Minibinder mutations against a Microbacterium phage tail terminator protein

The starting design was a 68-residue minibinder that laid its second helix across a patch of helices and loops on the tail terminator protein of a Microbacterium phage. Structures and outcomes here were all computed, so a prediction rather than an assay decided how each design fared.

Target sequence: MNDDQLTDRLCELLGLVPTFVWETDPDAVIPPGSVEIFYGAIPPEADRAIGVRVYGISSDNENTVRGRRAQLRTRGRRGSKNDADQIASTARTFLTGIVRRNGISSITDPSFSLLGDDGNGRQERTDNFTVILDNLEAFS

Starting design: DVLDWPALARDEDDALAAAGLVYVLYVPGRVSGEDVYRVFERLLERGFDLSERMPPAWRVYEEERARR

In silico complex, binder last:
């Protein structure tokens, strides 16, 4: 599984969370209050959002074949101190609670960094994970 | 409501969404283990067994089931 494919599968998986929306149709209307899921960067106009990136191979030598590093960048609603934290906690709890889905065996080793206010009253943070691929997905 | 989602499940993705919802609410204490129990019972009634897909949520379900 290539990094772009894994990024897509993580976006699809996150889209299962109620109120999280992974929508690829540019004409689709996003329900108010949704958390939008983006491949890569969060657009400036999106408030509640998660951007998904695959950025490396796991540093664990025993998992270099199956292991990948992924990052969620989370942005909260304007004026809220804790919305980004709540979104990220929901995403972390969901992703780490599922096994053997979408070619992914497990998601482990969560860590995070607080990025602070984006200059527009929206808090941001990054949450990083080790993604362990199913054996067949690691070699294809 | 968390109990509505498992009644509407059409496939495994719907089932994961329902189980995922109740679990992400359970961990911070917004819903109880009874809610986890009821969601997983409803999913099993509809033919969705997530015991191997959601181990930590399934453990909560098992603990509640043992009290019955």
């Amino acid at each position: 599984m290539n990094d772009d494919q894994l990024t897509d599968r993580l976006c699809e998986l996150l889209g299962l969370v109620p109120t999280f929306v992974w929508e690829t149709d540019p004409d689709a209307v996003i329900p108010p209050g949704s958390v939008e899921i983006f491949y890569g960067a969060i657009p400036p106009e999106a408030d509640r959002a998660i951007g998904v990136r695959v950025y490396g191979i796991s540093s664990d030598n025993e998992n270099t074949v199956r292991g990948r590093r992924a990052q969620l960048r989370t942005r909260g609603r304007r004026g809220s101190k804790n919305d980004a934290d709540q979104i990220a906690s929901t995403a972390r709890t969901f992703l780490t609670g599922i096994v053997r889905r979408n070619g992914i065996s497990s998601i482990t080793d969560p860590s995070f960094s607080l990025l602070g206010d984006d200059g527009n009253g929206r808090q941001e943070r990054t949450d990083n994970f080790t993604v362990i691929l199913d054996n067949l997905e690691a070699f294809s | 409501d968390v109990l509505d989602w498992p009644a509407l499940a059409r496939d495994e993705d719907d089932a994961l969404a329902a189980a995922g919802l109740v679990y992400v609410l359970y961990v911070p204490g917004r819903v109880s283990g009874e809610d986890v129990y009821r969601v997983f019972e409803r999913l099993l009634e509809r033919g969705f067994d997530l015991s191997e897909r959601m181990p930590p949520a399934w453990r909560v379900y098992e603990e509640e089931r043992a009290r019955r």

Along that helix, binder Glu12 and Asp13 formed salt bridges with target Arg101, while Tyr23, Val24 and Val27 gathered around target Thr93. Binder Trp5 and Leu21 covered target Pro18, and binder residues 52 to 56 ran beside the target's Gly97 to Arg100. Each design was made from the running best, initially the starting design, and compared with it.

The first design combined A17T and L21E in the second helix. Ala17 had grazed target Leu16 and Pro18, and Leu21 had rested against Pro18. The pair underperformed badly in silico, with no reliable binding pose. A carboxylate may have been a poor replacement for leucine against the nonpolar proline ring.

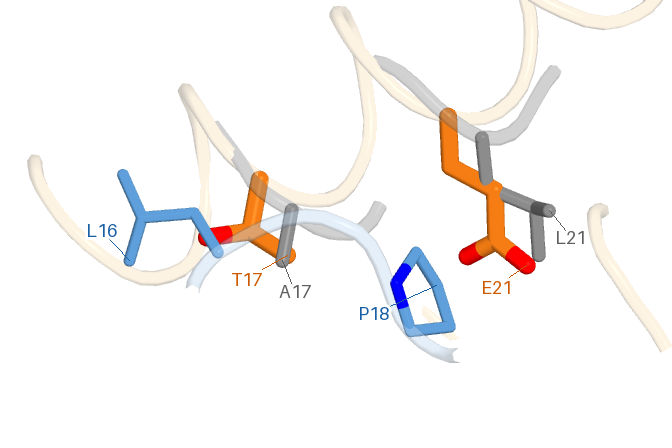
L21E and A17T near target Leu16 and Pro18, with old side chains gray, new ones orange and target residues blue. In every panel, a dashed line is a polar contact in that particular model; the text follows the consensus of the predictions, so the two can differ.

V31A and R53D changed two loop residues. Val31 had no lasting target contact, while Arg53 hydrogen-bonded to the backbones of target Val99 and Arg100, close to the latter's like charge. The design came out about level and was not kept. Ala31 stayed clear of the target, and Asp53 retained the Val99 backbone bond but traded the Arg100 interactions for a salt bridge with Arg101. Gains and losses may have cancelled.

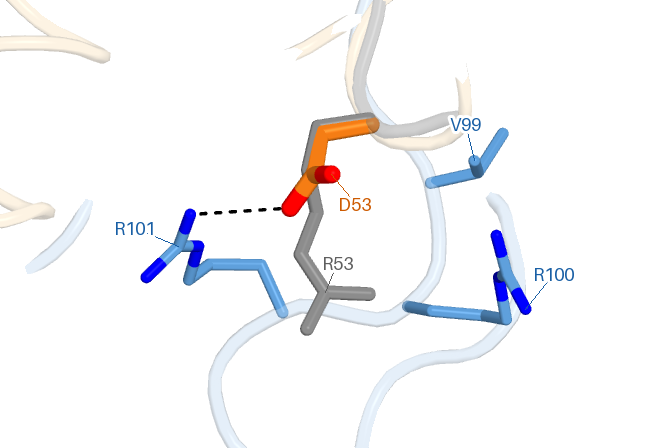
R53D with target Val99, Arg100 and Arg101.

Next came D13E with A17Y. Asp13 had touched target Leu16 and paired with Arg101, one helical turn from the lightly engaged Ala17. This was a large predicted loss, leaving the binder's placement uncertain. Glutamate preserved the charge, so its extra length or the tyrosine's bulk may have been responsible.

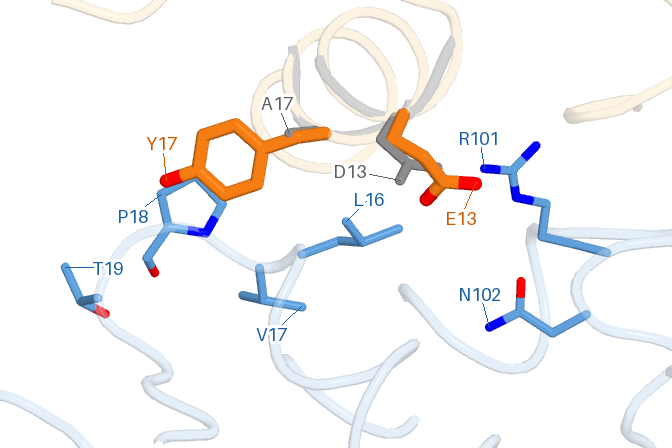
D13E and A17Y overlaid on the earlier pose, with target Leu16, Pro18 and Arg101.

D13Y and L21K replaced the aspartate facing target Arg101 and the leucine on target Pro18. They were expected to reduce affinity sharply, and no convincing complex emerged. Tyrosine could not supply the salt bridge and lysine brought charge to a nonpolar contact, either of which could have mattered.

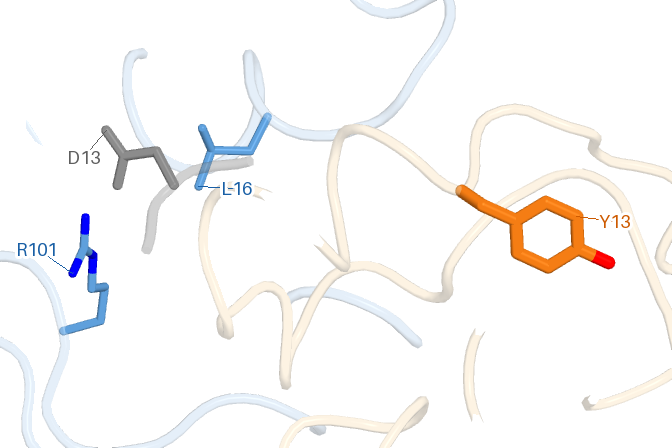
D13Y overlaid on the earlier pose, with target Leu16 and Arg101.

L16F and P55D altered binder Leu16, which leaned on target Arg101, and Pro55 in the fourth helix, which lay against target Val99. The design fell far behind in the prediction and lacked a dependable pose. The rigid phenyl ring may have fitted poorly, and aspartate offered valine little nonpolar surface.

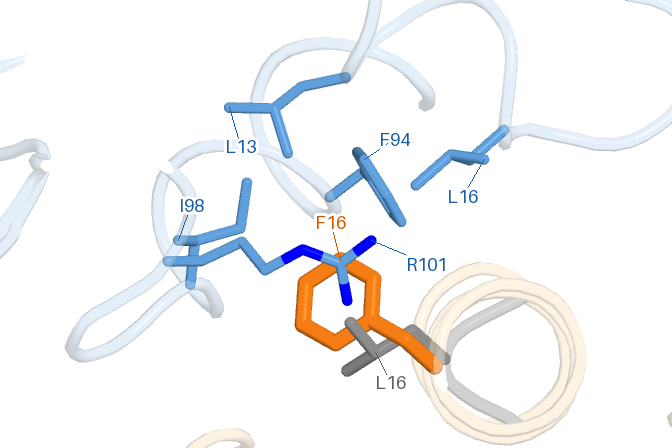
L16F among target Leu13, Leu16, Phe94, Ile98 and Arg101.

L16W and R53W put tryptophans in place of the binder leucine against target Arg101 and the arginine beside target Val99 and Arg100. Binding was predicted to diminish greatly, with no trustworthy arrangement of the chains. Either large ring might have crowded the site.

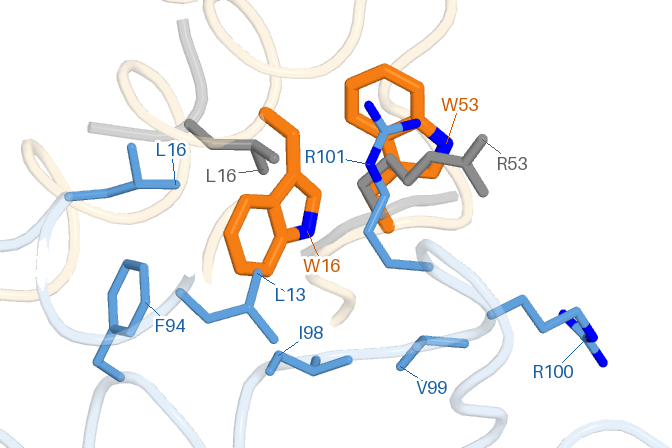
L16W and R53W with target Leu16, Phe94 and Ile98 to Arg101.

Another design paired L21Q, at the contact with target Pro18, with M54L, where the loop methionine had touched target Ile98. It underperformed by a wide margin in silico and could not be placed with confidence. Glutamine's polarity was a plausible cause, though branched leucine might also have fitted less easily than flexible methionine.

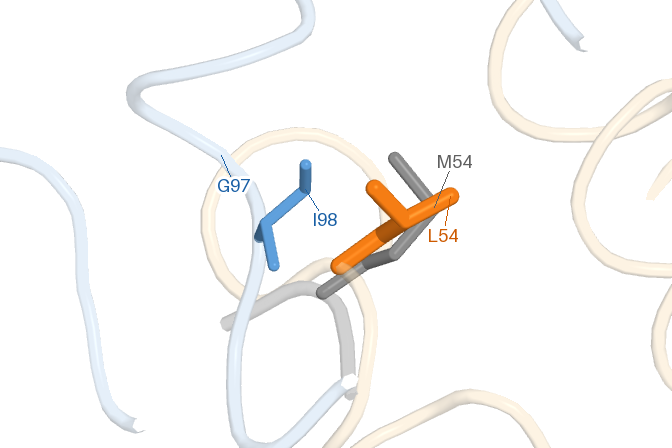
M54L beside target Gly97 and Ile98.

Y23D and P56N exchanged the tyrosine lying on target Thr93 and the fourth-helix proline lying on target Gly97. The result was a steep predicted loss without a settled pose. Both replacements were small and polar, and probably covered less of the target than the rings had.

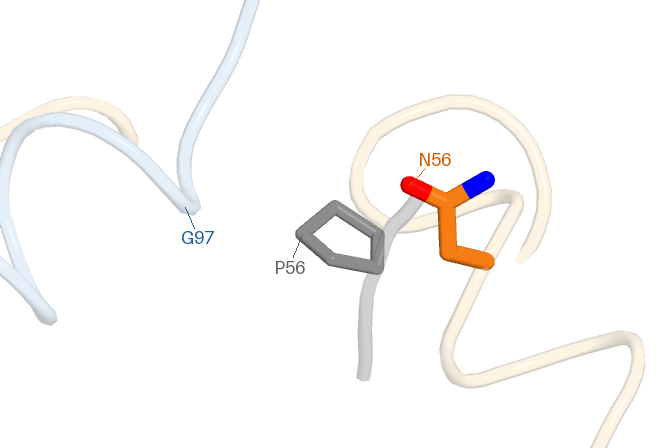
P56N overlaid on the earlier pose, next to target Gly97.

D13M and A17I placed hydrophobic side chains where Asp13 had met target Leu16 and Arg101 and where Ala17 had skimmed Leu16 and Pro18. The design came out well behind in the prediction, its docking unresolved. Any added nonpolar contact apparently failed to make up for the missing charge or the branched isoleucine's bulk.

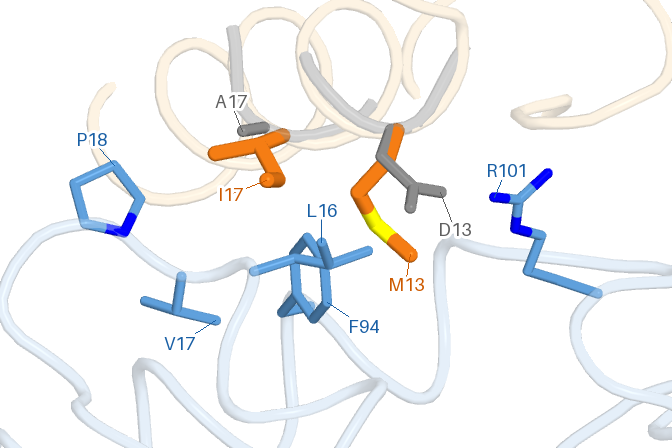
D13M and A17I overlaid on the earlier pose, with target Leu16, Pro18, Phe94 and Arg101.

V24T and R30T followed. Val24 had nestled against target Thr90, Thr93 and Phe94, whereas the loop residue Arg30 only brushed target Gln86. Affinity was expected to drop substantially, and no reliable pose was found. Threonine resembles valine in shape, so a hydroxyl in this close-packed spot was the likelier problem, though it was not tested alone.

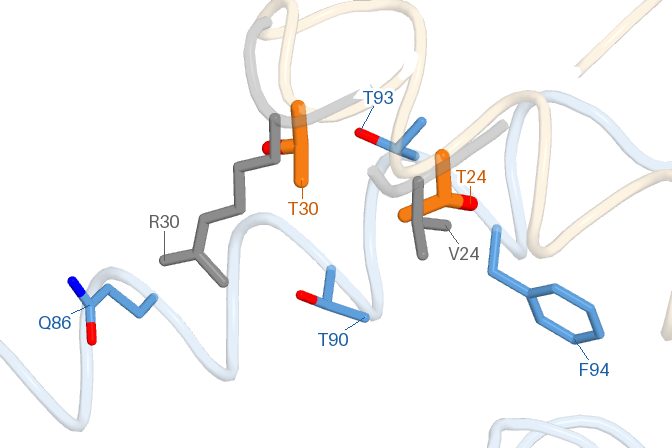
V24T and R30T with target Gln86, Thr90, Thr93 and Phe94.

R53M and P56V changed the arginine bonded to the target backbone at Val99 and Arg100, and the proline against target Gly97. A heavy predicted loss followed, with the binder's position in doubt. Methionine could not hydrogen-bond as arginine's side chain had, and valine may have disturbed the beginning of the fourth helix.

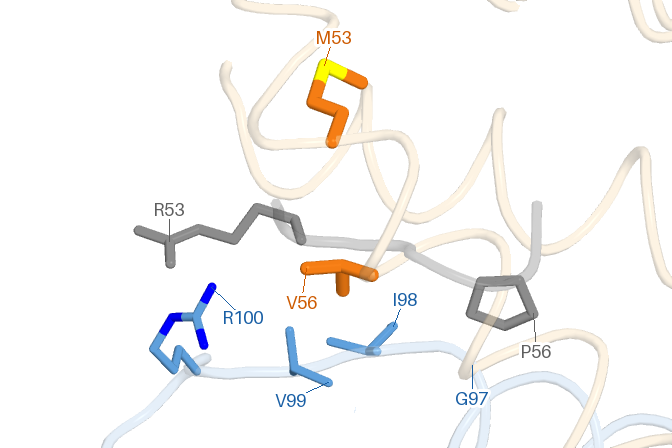
R53M and P56V overlaid on the earlier pose, with target Gly97 to Arg100.

In the first helix, W5E and L8Q replaced Trp5, which covered target Pro18, and Leu8, which had no consistent target contact. The design strongly underperformed in silico and gave no credible complex. Aromatic rings stack well on proline, which glutamate cannot do, and losing Leu8 might also have loosened the binder's fold.

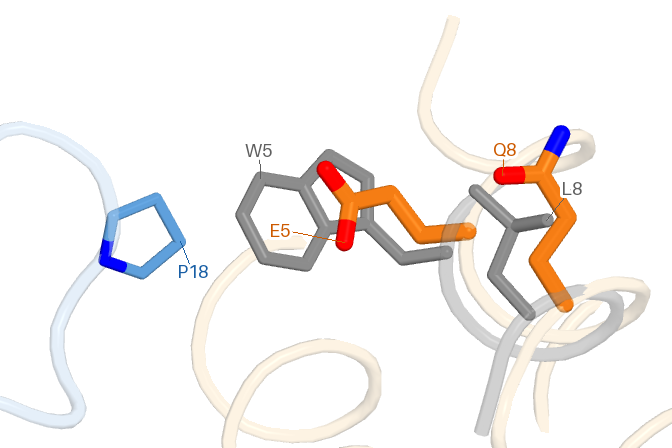
W5E and L8Q with target Pro18.

E12F and Y23N acted on separate parts of the second helix, where Glu12 had paired with target Arg101 and Tyr23 had rested on target Thr93. They were predicted to diminish binding severely, and the pose became uncertain. Removing a salt bridge and an aromatic contact together left the cost of each unknown.

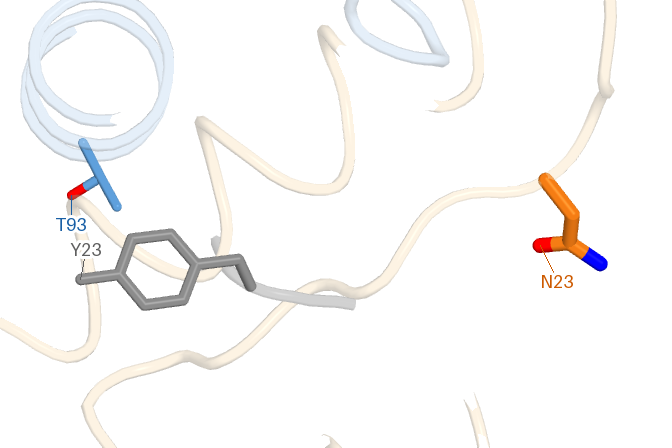
Y23N overlaid on the earlier pose, beside target Thr93.

A17R and R53T replaced the alanine just within reach of target Leu16 and Pro18, and the arginine running beside target Val99 and Arg100. This produced a large predicted gain, and the design became the running best. Arg17 packed against target Leu16, probably through its long, flexible stem. Thr53 kept the Val99 backbone bond while shedding both the hydrogen bond to Arg100 and the nearby like charge. The earlier R53D design had also removed that repulsion without a net gain, which hinted at a role for Arg17, but neither mutation was isolated.

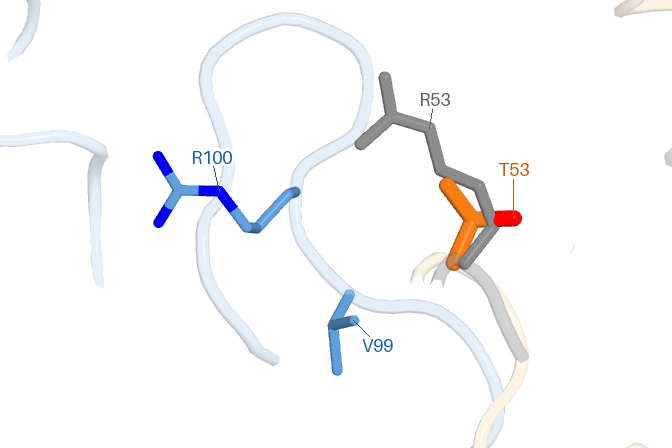
R53T with target Val99 and Arg100.

On this new background, L16F was combined with L21N. Binder Leu16 now touched target Leu16, Ile98 and Arg101, and Leu21 still met Pro18. The design trailed far behind in the prediction, with no secure placement. An aromatic ring may again have crowded position 16, while asparagine was short and polar for covering proline.

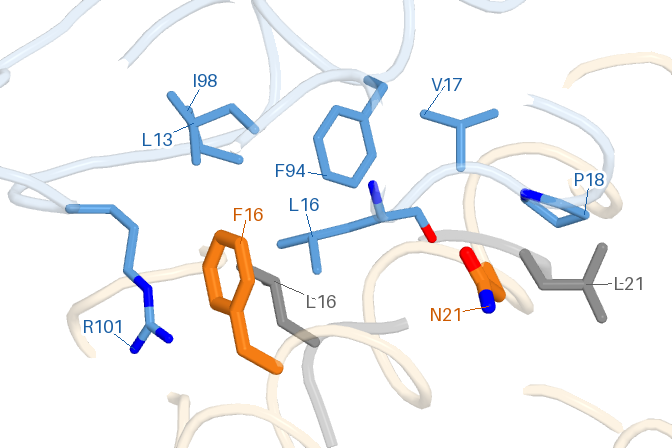
L16F and L21N with target Leu13, Leu16, Pro18, Phe94, Ile98 and Arg101.

E12D and M54W shortened the glutamate that lay along target Arg101 and paired with its charge, and enlarged the methionine that now only grazed target Gly97. They were expected to reduce affinity considerably, and the modelled pose was unreliable. Aspartate may have fallen short of the arginine, or tryptophan may have lacked room.

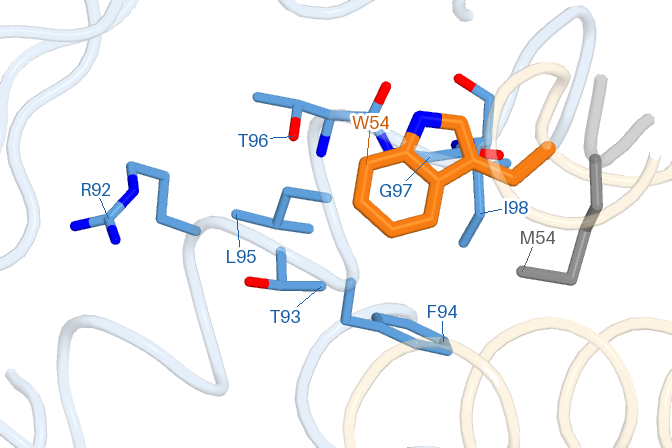
M54W overlaid on the earlier pose, with target Arg92 to Ile98.

P6I and P56H replaced two prolines. Pro6 in the first helix had no persistent target contact, and Pro56 sat against target Gly97. The pair outperformed the running best in silico and took its place. Ile6 remained off the target, and His56 only lightly touched Thr96 and Gly97, so their contacts did not explain the gain. Arg17 now also hydrogen-bonded to the backbone of target Gly15, possibly reflecting a small shift in how the binder sat.

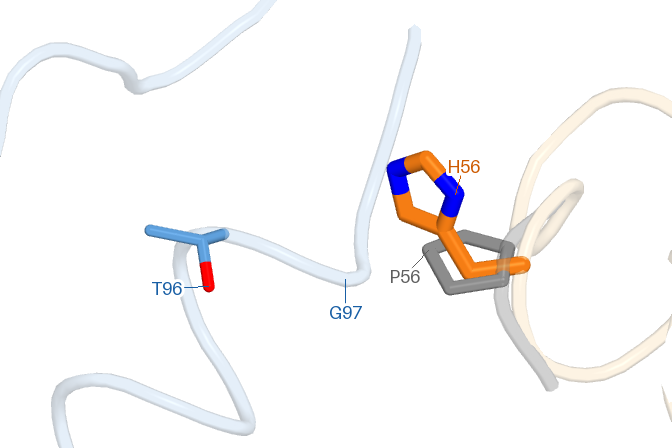
P56H near target Thr96 and Gly97.

W5E and L21I changed both the tryptophan and the leucine covering target Pro18. The outcome was a large predicted loss. Ile21 still reached Pro18, but Glu5 made no stable contact. Elsewhere, binder Met54 gained packing on target Ile98, while Asp13 lost its packing on target Leu16 and Arg17 its bond to Gly15. Losing the tryptophan was the likelier cause, consistent with the earlier W5E design, although isoleucine's different branching could have contributed.

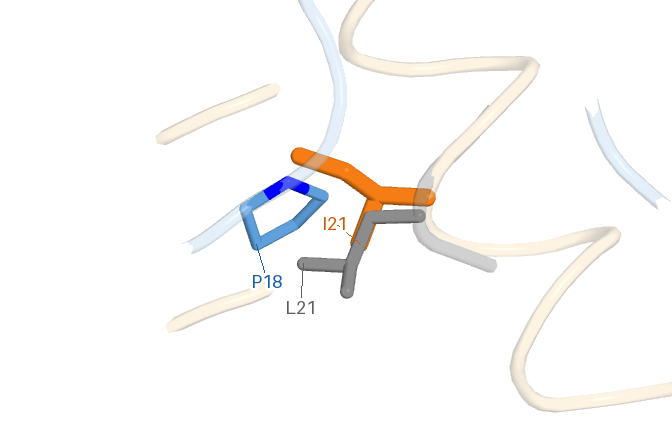
L21I beside target Pro18.

The best design overall carried P6I, A17R, R53T and P56H. It came out far ahead of the starting design in the prediction, with a confidently modelled interface.

Final design: DVLDWIALARDEDDALRAAGLVYVLYVPGRVSGEDVYRVFERLLERGFDLSETMPHAWRVYEEERARR

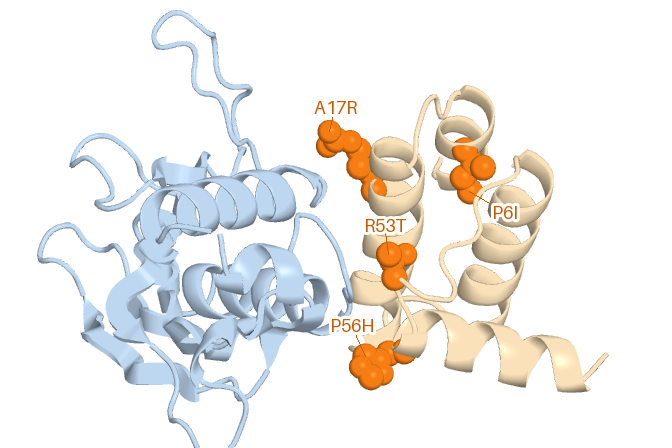
The final complex, with the target pale blue, the binder pale orange and side chains that differ from the start as orange spheres.

Since mutations always came in pairs, the preferences of single positions remained inferences. The predictions favored a binder whose second helix carried most of the interface: acidic Glu12 and Asp13 facing target Arg101, an aliphatic Leu16 against target Leu16 and Arg101, and Tyr23, Val24 and Val27 providing largely nonpolar cover around target Thr93. They also favored aromatic Trp5 and hydrophobic Leu21 over target Pro18, and a long Arg17 reaching target Leu16 and the Gly15 backbone. At target Val99, the preferred arrangement was a backbone hydrogen bond from a small, polar Thr53, with Pro55 packed alongside. Ile6 and His56 were favored together, for unclear reasons.

The changes to avoid, going by the same predictions, were removing or resizing the acids at binder positions 12 and 13, putting aromatic rings at 16, and introducing polar or charged side chains at 5, 21, 23, 24 or 55. Thr, Tyr or Ile at 17, Trp or Met at 53, Leu or Trp at 54, and Asn or Val at 56 appeared only in designs with predicted losses, though their partner mutations may have been responsible.